Engineer: How does a nanobody grip a surface where exposed backbone and hydrophobic side chains lie among arginines? That is the problem at this site on a HicA family toxin, from a type II toxin-antitoxin system.

The target sequence is: MSDTLEATKRELEGAGIAYTVEQGRRHYKVRFTVRGKPLMVTCSRTSSDHRAALNARLQVRREIRRALELT

The starting nanobody is: QVQLQESGGGLVQPGGSLRLSCAASGFTIRYYMMYWVRQAPEKGLEWVSTIFWNDYMIYYKDSVKGRFTVSRDNAKNTLYLQMNSLKPEDAAQYYCAALNTRDLGQEEYRGQGTQVTVSS

Co-folded model of the target and the binder:
């Protein structure tokens, strides 16, 4: 069972993207920038299953794509 | 001094192919987000494709997906764009760019571009 935060961090580190993590009550906010566009994804603090970790990685990739398309 | 130099543009008929190269000097492309943008006379800069450090996070604008392939050779410090099935709407000045995504300022380098013309 993968941690959604760890999956998110792994994607960003593999892409070479600097990020910050803010811990809230029910979720983490992971903030990063691509080509001047500030981006953020949220992760559940209570990782549940493999599907949740996969969805976190896919959300990171989707946000990156969205930022690239706006430029 | 940092430099990106594009080459490989030219005139091709619709349906034809071209391979663009972007040679970098003064820095190593291995640790940069590398990307291609293009500019046609009636449009501003348009993002085309991006490849990240890990070479498996690769993105394409929808209109070029399946026709264009971005790649890089870190040993030659060179980025490539293979363009197949070219259409008139692909005609543009193509620019190679590098972005340091680990730097808070996200400094960007860009080349002078190479012209792609598609006409019958």

Analyst: Every structure here is modeled, and every binding outcome is a prediction drawn from those models, not a measurement. Numbering runs sequentially along each chain and follows no antibody scheme.

Engineer: Is it true that T101→Y, in the binder's CDR3, leaves binding unaffected?

Analyst: No, predicted binding drops sharply. T101 hydrogen-bonds to the backbone of target G16, rests against I17 and pairs backbone to backbone with A18. The tyrosine variant has no reliable pose, perhaps because the ring cannot fit so close to that loop. Threonine stays.

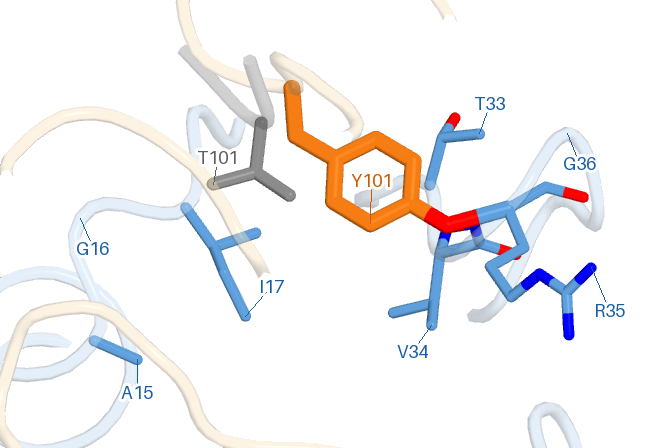
T101→Y near target G16, I17 and V34, with the old side chain gray, the new one orange and target residues blue. The close-ups each come from a single predicted structure, whose polar contacts are dashed; some don't hold up in repeat predictions, and the text doesn't count them.

Engineer: Does L99→E, also in CDR3, weaken binding?

Analyst: No, it strengthens predicted binding and enters the working design. Leucine leans on target R35, whereas glutamate hydrogen-bonds to that residue's backbone. Binder G105 gains backbone bonds to target R35 and G36, and binder M33 reaches V34, though binder Y35 loses its bond to R35 and Q106 lets go of T33. The new backbone bonds may explain the gain; no salt bridge with R35 appears.

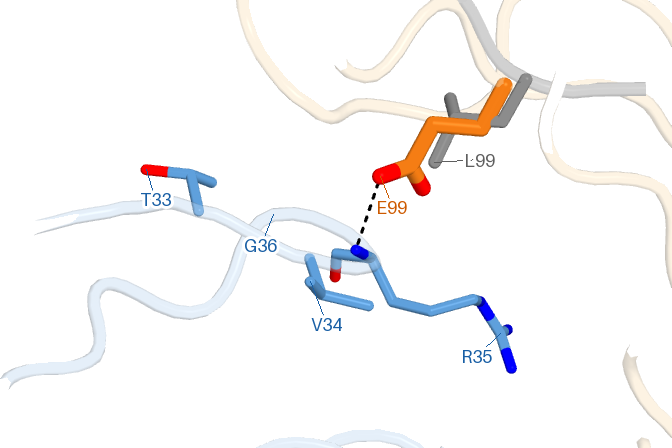
L99→E beside target T33, V34, R35 and G36.

Engineer: Would N54→D in CDR2 be a step backward?

Analyst: Yes, modeled binding worsens greatly, so N54 stays. It touches target G14 and hydrogen-bonds to its backbone, while the variant cannot be placed with confidence. Aspartate lacks the amide's hydrogen-bond donor, and its charge may sit badly near backbone carbonyls.

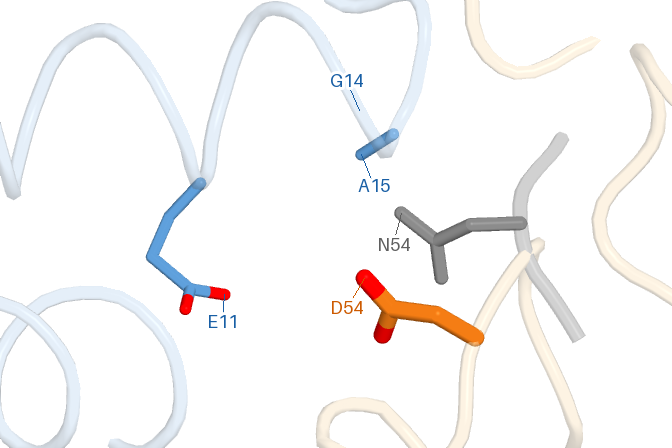
N54→D beside target E11, G14 and A15.

Engineer: With E99 now in place, does T101→Y leave binding unchanged?

Analyst: No, predicted binding again falls steeply, and the mutation is dropped. Threonine holds target G16, I17 and A18 as before, and tyrosine again gives no trustworthy pose.

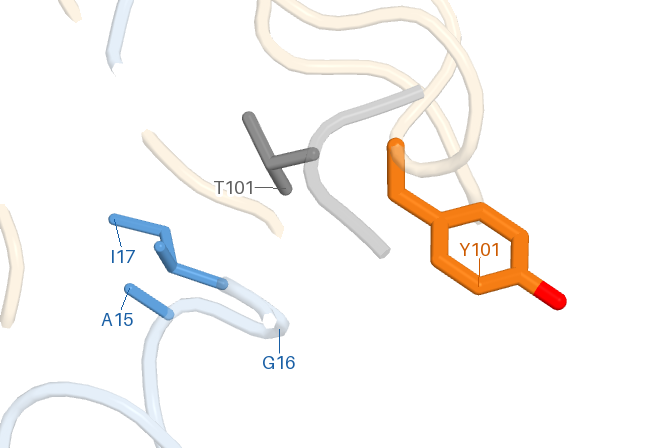
T101→Y beside target A15, G16 and I17.

Engineer: Does R102→G in CDR3 weaken binding?

Analyst: Yes, it is predicted to, so arginine remains. R102 lies against target G16, while glycine only grazes A18, and binder M33 loses target V34. A side chain here seems useful for covering the loop, and glycine may also loosen CDR3.

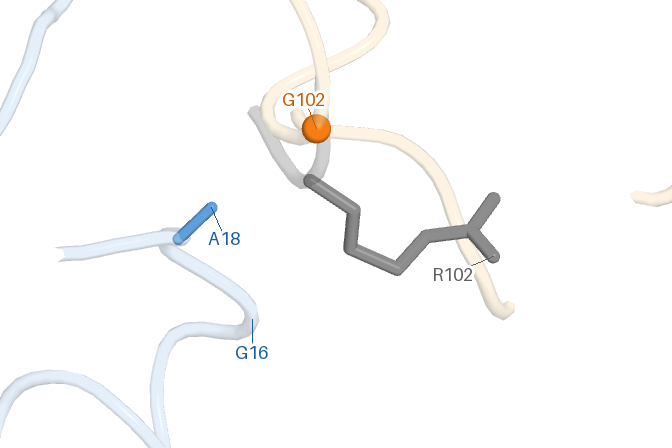
R102→G beside target G16 and A18.

Engineer: Would Y35→D in CDR1 set the binder back?

Analyst: Yes, computed binding worsens, and tyrosine is kept. Both residues touch target R35, and aspartate even adds a salt bridge, so the contacts don't explain the loss. Stripping water from the carboxylate may cost more than the bridge repays.

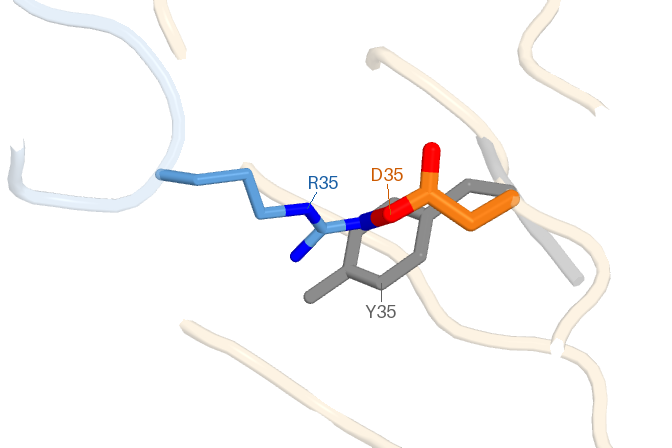
Binder Y35→D beside target R35.

Engineer: Is binding indifferent to F52→N in CDR2?

Analyst: No, it is predicted to be far weaker, so F52 stays. The ring covers a hydrophobic patch formed by target A15, I17 and I64. With asparagine no dependable pose emerges, plausibly because a small polar amide cannot replace that cover.

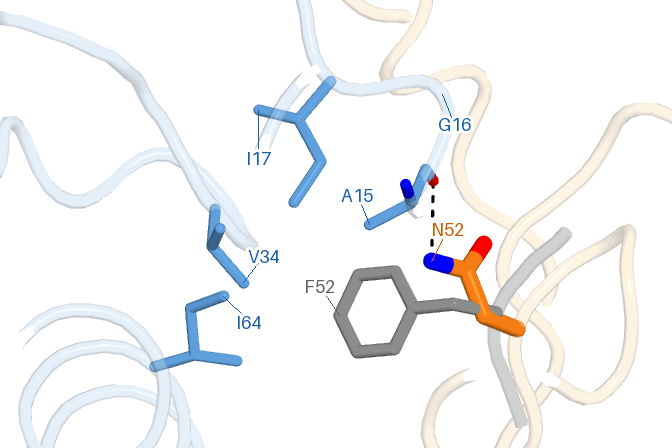
F52→N beside target A15, I17 and I64.

Engineer: Does W53→L + L104→F, spanning CDR2 and CDR3, weaken binding?

Analyst: No, the pair strengthens predicted binding, and both join the working design. L53 keeps tryptophan's contacts with target A15 and G16. Where L104 hardly reaches target T33, F104 settles against A18, Y19 and T33. Binder Y35 regains its hydrogen bond to R35, while G105 loses its backbone bonds to the target. The broader packing may help, but neither mutation is tested alone.

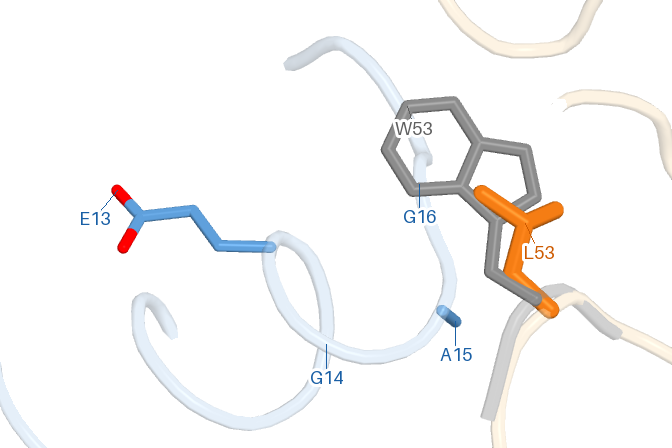
W53→L beside target G14, A15 and G16.

Engineer: Would Y59→F in CDR2 be a step backward?

Analyst: No, a predicted step forward, and it is adopted. The hydroxyl's bond to the backbone of target R61 goes, but the ring still lies on I64, R65 and L68. Binder Y56 gains contact with target G14 and A15, and binder M57 with R61, while N54 gives up its packing and side-chain bond to G14. Losing the hydroxyl may let CDR2 settle more favorably.

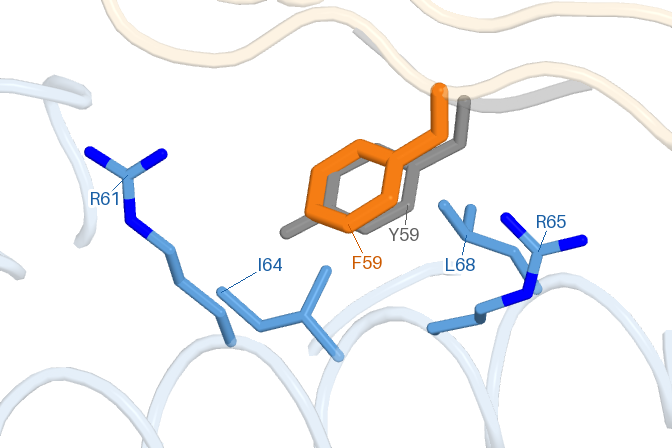
Y59→F beside target R61, I64, R65 and L68.

Engineer: Is it true that Y35→I + T101→I leaves binding unaffected?

Analyst: No, modeled binding drops, and neither is kept. Binder I35 touches target R35 without tyrosine's hydrogen bond. I101 retains I17 and the A18 backbone pairing and adds V34, but loses the bond to G16. Binder L53 and R102 also lose G16. The missing hydrogen bonds may matter, though the two effects cannot be separated.

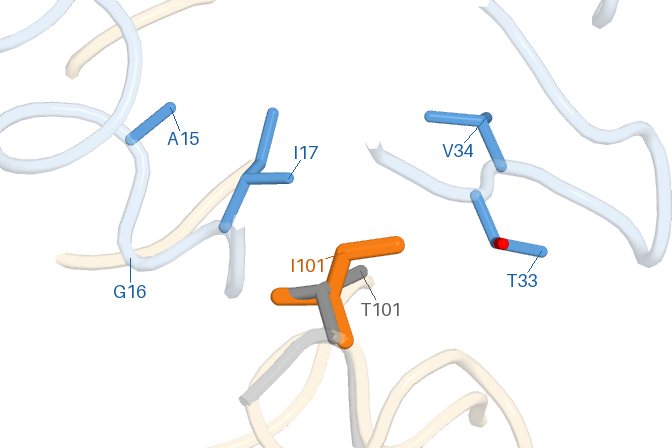
T101→I beside target G16, I17 and V34.

Engineer: Does E99→M weaken binding?

Analyst: Yes, in the prediction it does, so E99 stays. Methionine swaps the bond to target R35's backbone for simple packing. Binder Q106 regains bonds to the T33 and R35 backbones, but M33 loses target V34 and Y35 loses its hydrogen bond. With leucine also inferior, this position appears to prefer a hydrogen-bond acceptor.

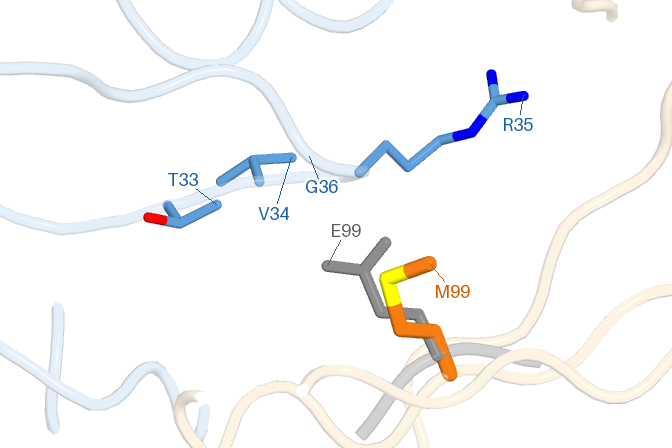
E99→M beside target T33, V34, R35 and G36.

Engineer: Would F52→R be a setback?

Analyst: Yes, a large one for predicted binding, and it is discarded. Phenylalanine's seat on target A15, I17 and I64 gives way to no convincing pose. Arginine is large, so taken with asparagine it suggests that the patch needs nonpolar character, not merely size.

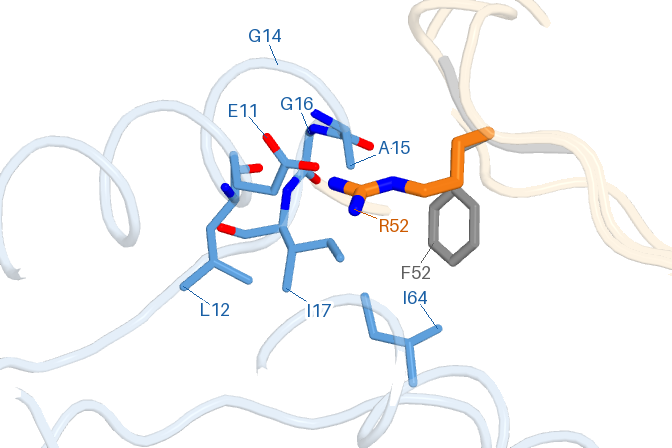
F52→R, laid onto the earlier design's pose, near target A15, I17 and I64.

Engineer: Does R102→M leave binding as it is?

Analyst: Yes, predicted binding is essentially unaffected, and the working design keeps arginine. Methionine rests on target G16 just as arginine does. Given the loss with glycine, a long side chain seems to matter more than the charge.

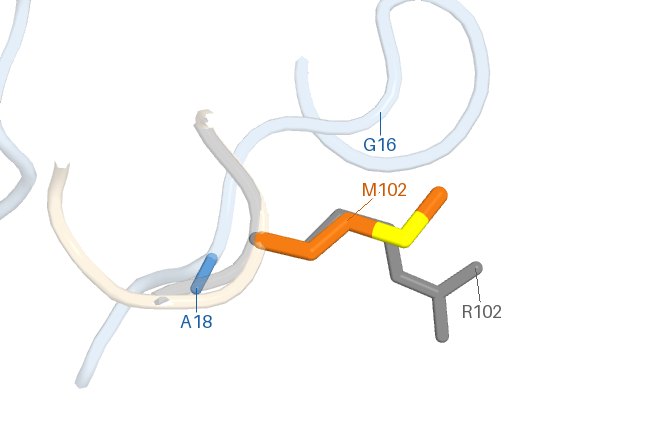
R102→M beside target G16 and A18.

Engineer: Does T50→Q + R102→Y, in CDR2 and CDR3, weaken binding?

Analyst: Yes, severely in the model, so both are left out. Q50 touches target L68 as threonine does, but Y102 leaves G16 and only brushes A18. Binder M33 loses target V34 and R35, and T101 loses I17. A new backbone bond from L53 to target A15 and packing of E99 on R35 apparently fail to compensate. Either mutation could be responsible.

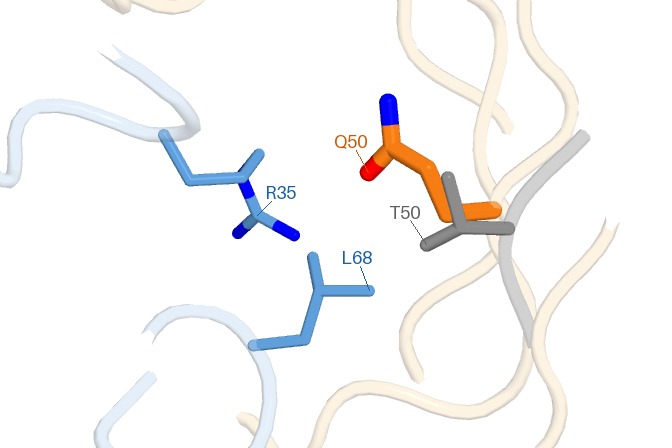
T50→Q beside target R35 and L68.

Engineer: Would D103→I in CDR3 be a step backward?

Analyst: No, the prediction is more like standing still, and D103 remains. Either side chain only skims target A18, which suggests a peripheral position. Binder F104 picks up target T20 without evident benefit.

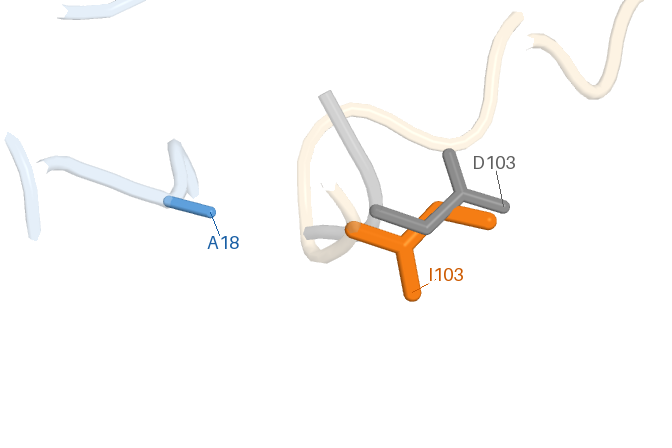
D103→I beside target A18.

Engineer: Is it true that Y35→H makes no difference to binding?

Analyst: No, computed binding drops, so tyrosine stays. Histidine touches target R35 but loses the hydrogen bond. Binder M33 shifts from target V34 and R35 to I17, and M57 loses E11, although E99 gains packing on R35 and F104 on T20.

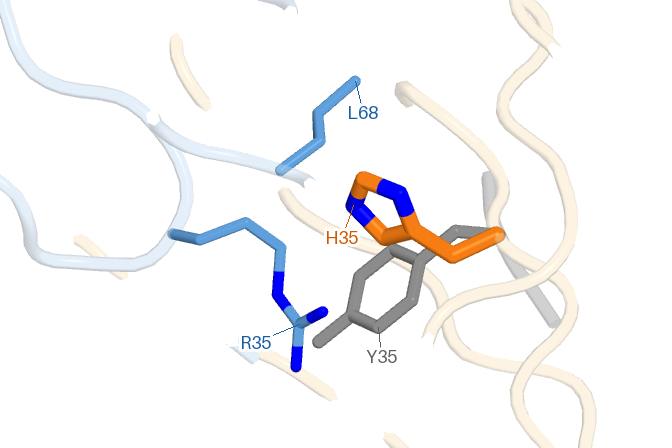
Binder Y35→H beside target R35 and L68.

Engineer: Does Y35→A weaken binding?

Analyst: No, predicted binding looks about the same, and the working design is unchanged. Alanine makes no lasting target contact, and binder M57 loses target E11. Tyrosine's packing and bond to R35 therefore seem dispensable. Aspartate and histidine may carry their own penalty, perhaps from partly buried polar groups, and the lost R35 bond is a doubtful explanation for the isoleucine pair.

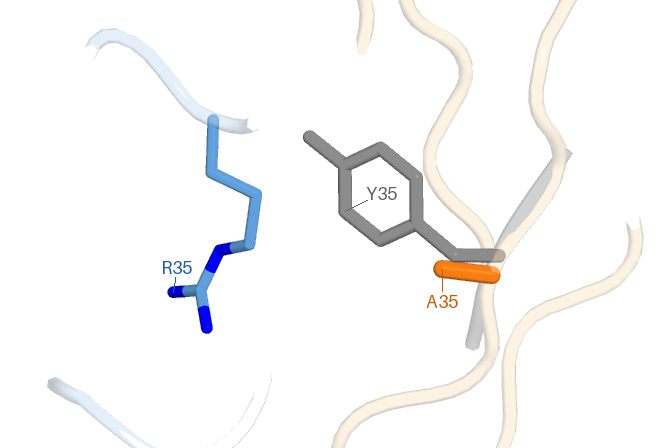
Binder Y35→A beside target R35.

Engineer: Would F59→D + D103→W set the binder back?

Analyst: Yes, modeled binding is far worse, and neither is kept. D59 forms a salt bridge with target R65 but abandons I64 and L68, and W103 loses even the light touch on A18. Binder M33 loses target R35, and M57 loses E11 and A15. Since position 103 tolerates isoleucine, the missing ring at 59 is the likelier cause, but this step doesn't isolate it.

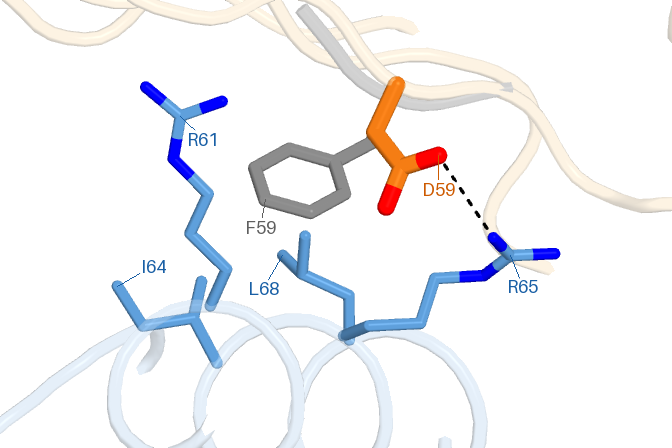
F59→D beside target R61, I64, R65 and L68.

Engineer: Which design comes out best overall?

Analyst: The one carrying W53→L + Y59→F + L99→E + L104→F. It is predicted to bind far better than the start, with a confidently modeled interface.

Its sequence is: QVQLQESGGGLVQPGGSLRLSCAASGFTIRYYMMYWVRQAPEKGLEWVSTIFLNDYMIFYKDSVKGRFTVSRDNAKNTLYLQMNSLKPEDAAQYYCAAENTRDFGQEEYRGQGTQVTVSS

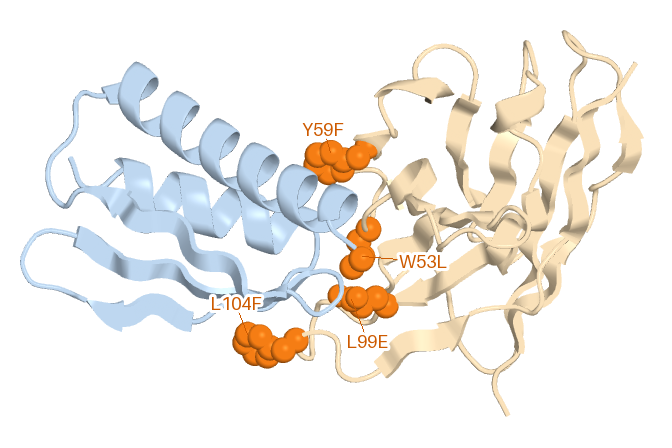
The whole final complex, with the target pale blue, the binder pale orange and the side chains that differ from the start as orange spheres.

Engineer: What does this target want from a binder?

Analyst: The predictions favor nonpolar rings on its hydrophobic surface: binder F52 over target A15, I17 and I64, and F59 over I64, R65 and L68. Binder F104, against target A18, Y19 and T33, is favored together with L53. They also favor polar side chains that reach exposed backbone, with a compact T101 bonding to target G16 and E99 to R35. Position 102 suits a long, flexible side chain such as arginine or methionine, and 54 prefers asparagine to aspartate. There is some freedom at 103, which accepts isoleucine, and at 35, which accepts alanine but not aspartate or histidine.

They disfavor polar or charged residues at 52, tyrosine at 101, glycine at 102 and nonpolar chains at 99. Nor are the target's arginines a general invitation to add acids: both variants that gain a salt bridge are predicted to bind worse, while the helpful glutamate bonds to backbone.